# Mutational analysis of a minibinder against a universal stress protein A homolog

The target was a universal stress protein A homolog.

Target sequence: MYKHILVAVDLSEESPILLKKAVGIAKRHDAKLSIIHVDVNFSDLYTGLIDVNMSSMQDRISTETQKALLDLAESVDYPISEKLSGSGDLGQVLSDAIEQYDVDLLVTGHHQDFWSKLMSSTRQVMNTIKIDMLVVPLRDE

Starting binder sequence: QEVYAYSAEEFWEYMFYLMREARKRNEAEEVIINLQDEDDPNLFYRFRLRIFKDGDDPAFHLQRLGARHQ

All structures and effects on binding described here were predicted by computation, and none was measured.

## 1. Position 62

Phenylalanine in place of the binder's Leu62 left the score essentially unchanged, and the starting sequence remained the working design. Both residues paired the fourth strand with target Met133 through a backbone hydrogen bond. The ring exchanged contact with target Ile129 for Val135, apparently an even trade.

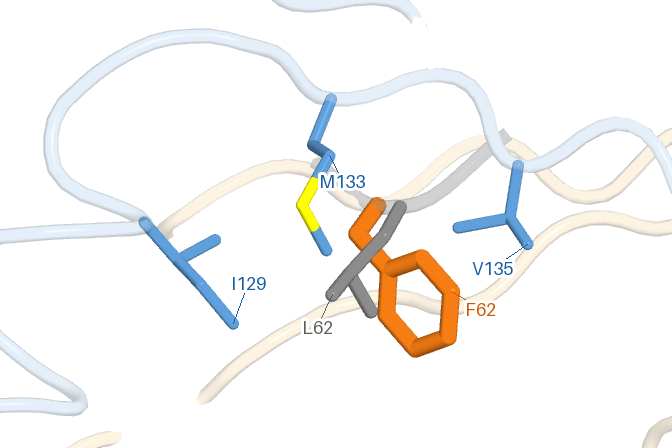
Phenylalanine (orange) in place of Leu62 (gray), with target Ile129, Met133 and Val135 in blue. The close-ups each come from a single predicted structure, whose polar contacts are dashed; some don't hold up in repeat predictions, and the text doesn't count them.

## 2. Position 60

Isoleucine in place of Phe60 was superior by the score and entered the working design. This fourth-strand position kept its backbone hydrogen bond to target Val135 but stopped packing against Val135 and Pro137, while binder Met19 gained contact with that proline. Isoleucine's β-branched side chain favors extended backbones and may have supported the strand pairing.

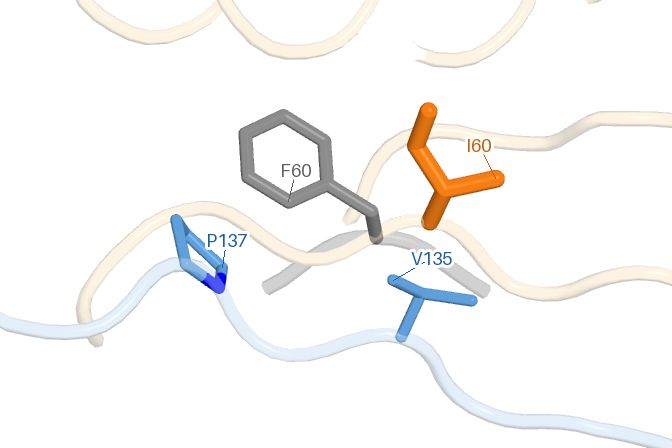
Isoleucine in place of Phe60, beside target Val135 and Pro137.

## 3. Position 64

With lysine in place of Arg64, the design scored about the same and was not kept. Lysine still lay against target Met126 from the fourth strand but lacked arginine's hydrogen bond to its backbone, suggesting that this bond contributed little.

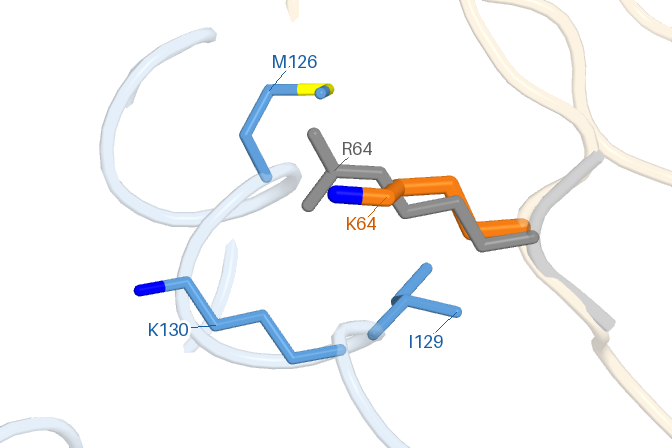
Lysine in place of Arg64, with target Met126, Ile129 and Lys130.

## 4. Position 54

Phenylalanine in place of Asp54 gave a design far superior by the score, which became the working design. The third-strand aspartate had made no stable target contact in the preceding working design. Phenylalanine packed against target Lys21, Ile25 and Leu134, and its backbone formed a hydrogen bond to Lys21. Covering this largely nonpolar patch, which a carboxylate suits poorly, probably accounted for the gain.

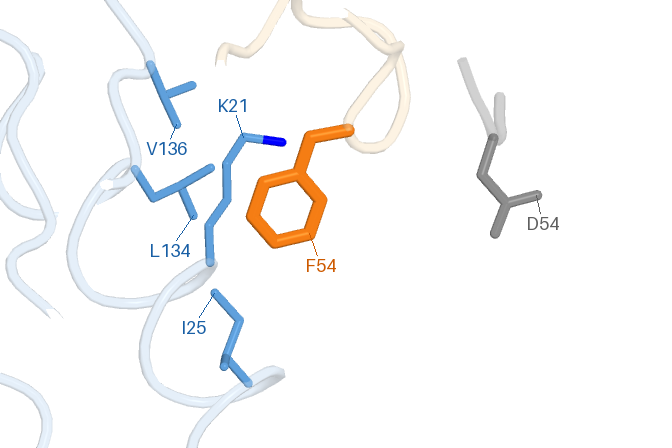
Phenylalanine in place of Asp54, with the earlier binder superimposed on the new pose, near target Lys21, Ile25, Leu134 and Val136.

## 5. Positions 24, 54 and 60

Arginine in place of Lys24, aspartate in place of Phe54 and phenylalanine in place of Ile60 were together far inferior by the score and were discarded. Neither residue at helix position 24 engaged the target steadily. The other mutations reversed both earlier gains: Asp54 only grazed target Lys21, and Phe60 again contacted target Pro137 while binder Met19 ceased to. These reversions were the likely cause, although their shares could not be separated.

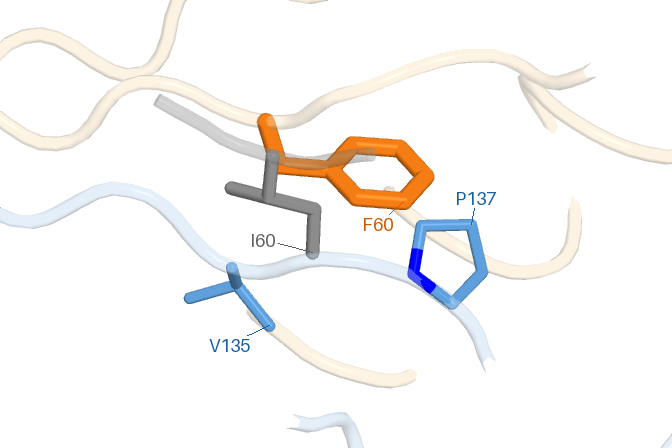
Phenylalanine in place of Ile60, beside target Val135 and Pro137.

## 6. Position 16

Arginine in place of Phe16 made no appreciable difference to the score and was not adopted. From the first helix, the ring had contacted target His111, Gln112, Trp115 and Val135, whereas arginine found no stable partner. New packing by binder Phe11, Met15 and Met19 against target Met119, Trp115 and His110, respectively, may have compensated.

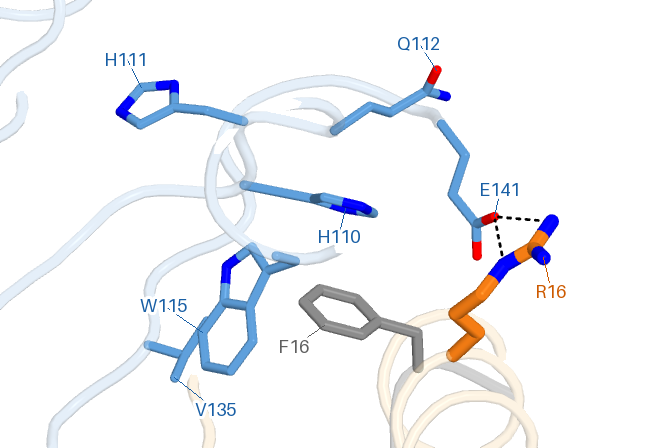
Arginine in place of Phe16, with target His110, His111, Gln112, Trp115, Val135 and Glu141.

## 7. Position 58

A design with tyrosine in place of Pro58 scored level with the working design and was set aside. The fourth-strand proline had only skimmed target Val135, Val136 and Pro137, and tyrosine merely brushed Pro137, so little was lost or gained there.

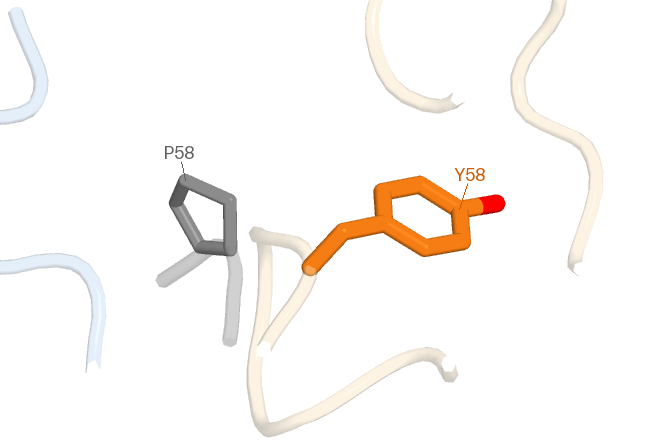
Tyrosine in place of Pro58, with no target residue near enough to be shown.

## 8. Position 38

Alanine in place of Glu38 was neutral by the score, and glutamate was retained. This loop residue had packed against target Thr122 and Arg123 and formed a salt bridge with the latter, while alanine scarcely reached either. Ion pairs in flexible loops often yield little net energy, which might explain the tolerance.

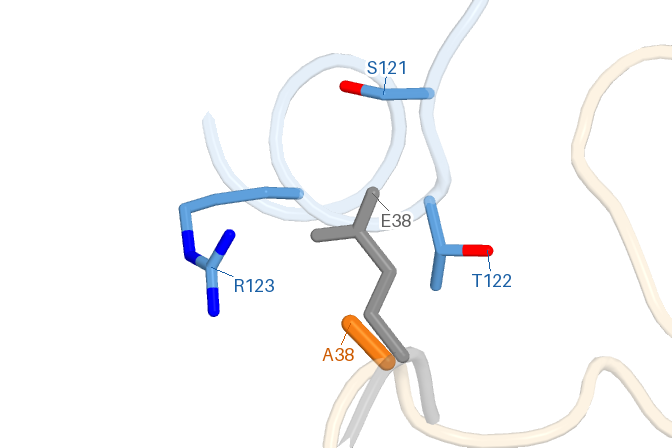
Alanine in place of Glu38, near target Ser121, Thr122 and Arg123.

## 9. Position 13

With leucine in place of Glu13, the score hardly moved, and the working design stood. Both side chains made only glancing contact with target Gln112 from the first helix, so leucine apparently had little surface to bury against.

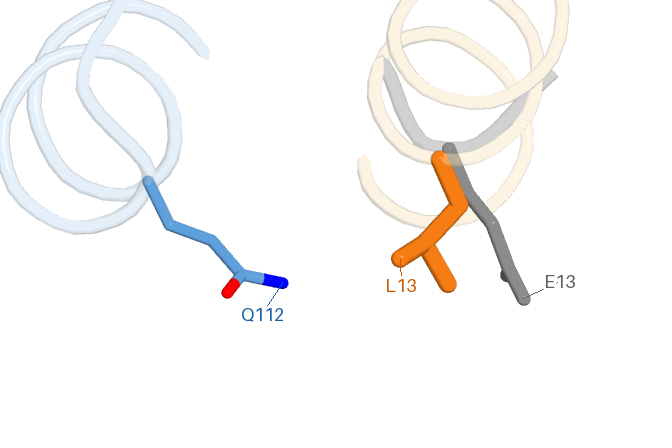
Leucine in place of Glu13, near target Gln112.

## 10. Positions 12, 16 and 62

Tyrosine in place of Trp12, arginine in place of Phe16 and isoleucine in place of Leu62 were jointly superior by the score, and all three were carried forward. In the first helix, Tyr12 kept tryptophan's packing against target Trp115 and Met119 and added a hydrogen bond to His110. It gave up contacts with target Ser116, Val125, Ile129 and Met133, along with a hydrogen bond to the Met119 backbone.

Arg16 lost the phenylalanine's packing and only grazed target Glu141, while Ile62 preserved the strand pairing and packing with target Met133. The tyrosine hydroxyl and a second β-branched residue in the fourth strand were both plausible contributors. Arg16 alone had been neutral, but the other two mutations were not tested singly, so the gain belonged to the combination.

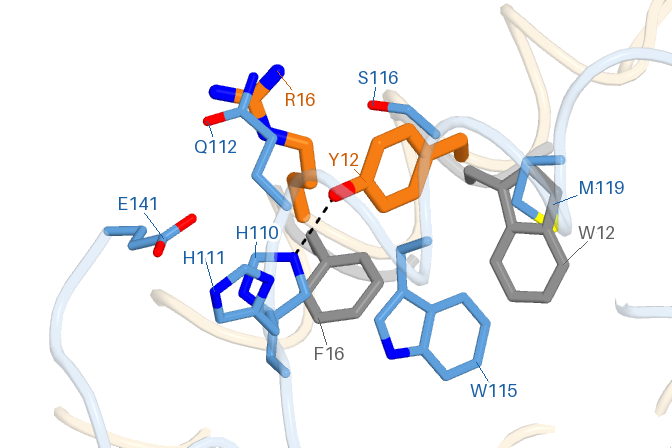
Tyrosine in place of Trp12 and arginine in place of Phe16, with target residues including His110, Trp115, Met119 and Glu141.

## 11. Position 64

Phenylalanine in place of Arg64 produced a comparable score and was not retained. The ring maintained contact with target Met126 and also reached Lys130. As with lysine earlier, the position seemed tolerant of different large side chains.

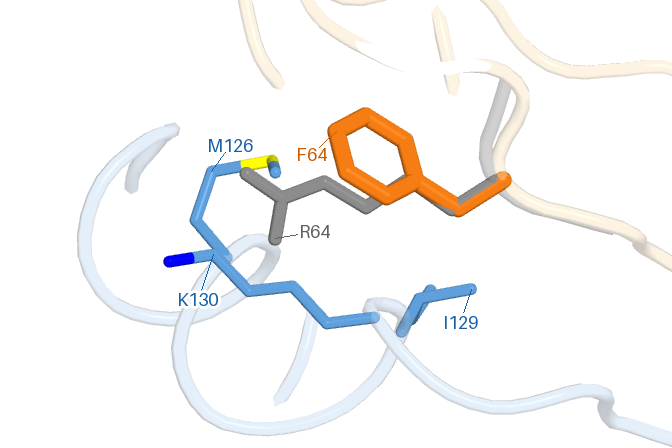
Phenylalanine in place of Arg64, with target Met126, Ile129 and Lys130.

## 12. Position 60

Methionine in place of Ile60 proved inferior by the score, so isoleucine stayed. The backbone hydrogen bond to target Val135 persisted, but those from binder Tyr12 to target His110 and from binder Phe54 to target Lys21 disappeared. Methionine, like phenylalanine, lacks a β-branch, consistent with isoleucine helping through strand geometry more than direct packing.

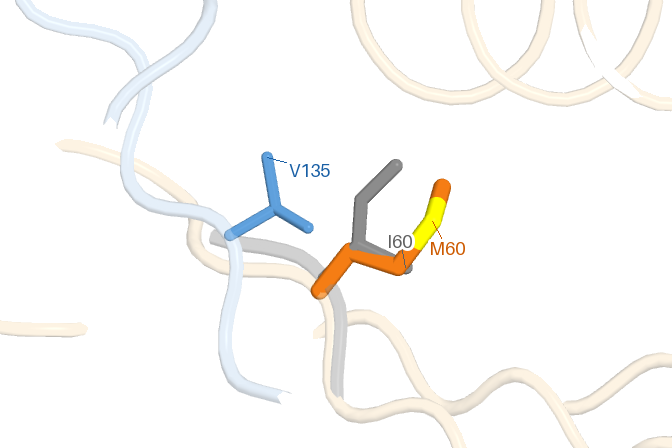
Methionine in place of Ile60, beside target Val135.

## 13. Position 39

Glutamate in place of Asp39 had little effect on the score and was not taken forward. Neither acid made lasting contact with the target from this loop, and the mutation conserved the charge.

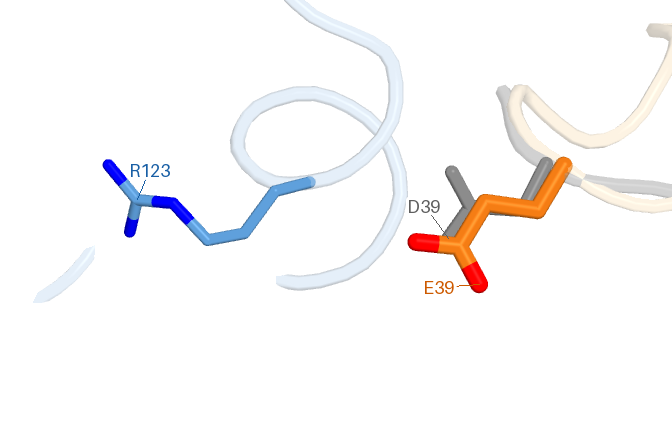
Glutamate in place of Asp39, near target Arg123.

## 14. Position 58

The design with tryptophan in place of Pro58 was inferior by the score and was dropped. Proline by now packed against target Pro137, which tryptophan hardly touched. Binder Arg23 also lost its hydrogen bond to that proline's backbone, and binder Tyr12 its bond to target His110. The bulky indole may have disturbed the fit, whereas the tolerated tyrosine was smaller and had replaced a less engaged proline.

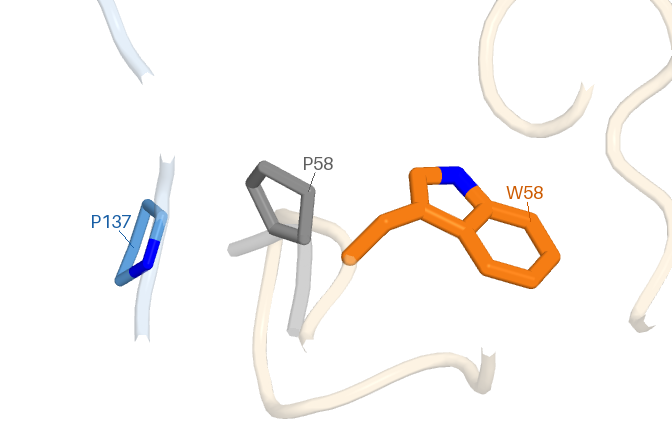
Tryptophan in place of Pro58, beside target Pro137.

## 15. Position 47

Alanine in place of Phe47 made the design far inferior by the score, and phenylalanine was kept. The third-strand ring had rested on target Met126 and Ile129, while alanine barely reached Met126. Removing the ring probably left a gap in the hydrophobic interface, and the loss of hydrogen bonds from binder Tyr12 and Arg23 suggested a wider disturbance.

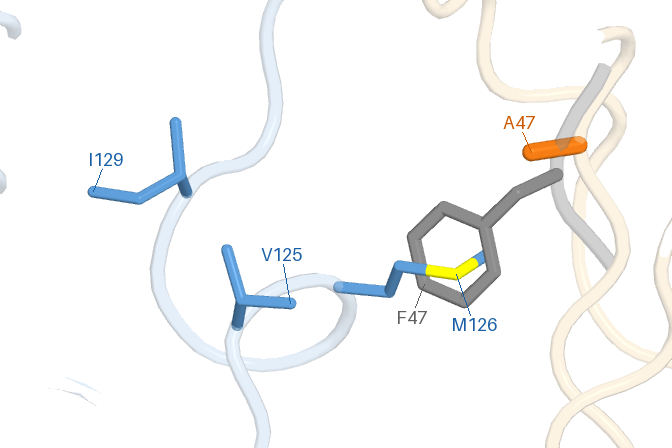
Alanine in place of Phe47, with target Val125, Met126 and Ile129.

## 16. Positions 23, 59 and 63

Combining valine in place of Arg23, glycine in place of Ala59 and tyrosine in place of Gln63 gave a design far inferior by the score, which was rejected. From the first helix, Arg23 had formed hydrogen bonds to the backbone of target Pro137 and Arg139 and a salt bridge with Asp140. Valine offered only nonpolar contact with Pro137.

In the fourth strand, position 59 remained marginal to the interface, and Tyr63 lay against target Asp132 as glutamine had. Losing arginine's polar network was a plausible cause, but glycine could also have loosened the strand, and no design separated these effects.

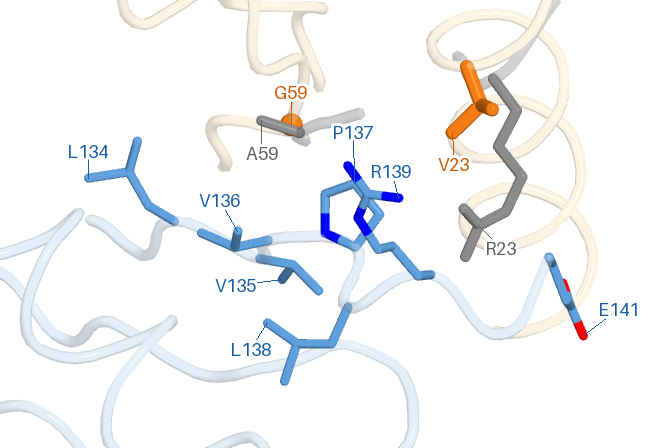
Valine in place of Arg23 and glycine in place of Ala59, with target Leu134 through Arg139 and Glu141.

## The final design and what the predictions favored

Design 10 was the best overall and was far superior to the starting binder by the score. It carried Tyr12, Arg16, Phe54, Ile60 and Ile62.

Final sequence: QEVYAYSAEEFYEYMRYLMREARKRNEAEEVIINLQDEDDPNLFYRFRLRIFKFGDDPAIHIQRLGARHQ

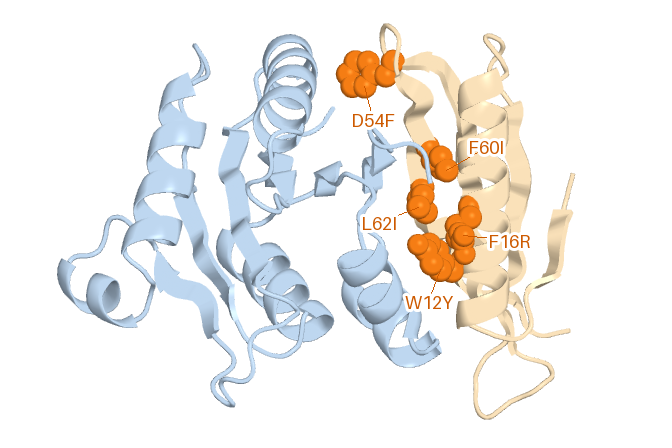
The final complex, with the target in pale blue, the binder in pale orange and the side chains that differ from the start as orange spheres.

The predictions favored a binder strand paired through positions 60 and 62 with the backbone of target Val135 and Met133. Isoleucine was preferred at 60, whereas 62 accepted several hydrophobic residues. Large nonpolar side chains were favored at binder position 54, against target Lys21, Ile25 and Leu134, and at 47, against target Met126 and Ile129, with phenylalanine serving at both.

On the binder helix, the best model placed tyrosine at 12, against target His110, Trp115 and Met119, and arginine at 23, against the target's C-terminal backbone and Asp140. Both preferences rested on combined mutations and were less certain. Single changes at binder positions 13, 16, 38, 39 and 64 made little predicted difference. The predictions argued against alanine at 47, aspartate at 54, tryptophan at 58, phenylalanine or methionine at 60, and the combination of Val23, Gly59 and Tyr63.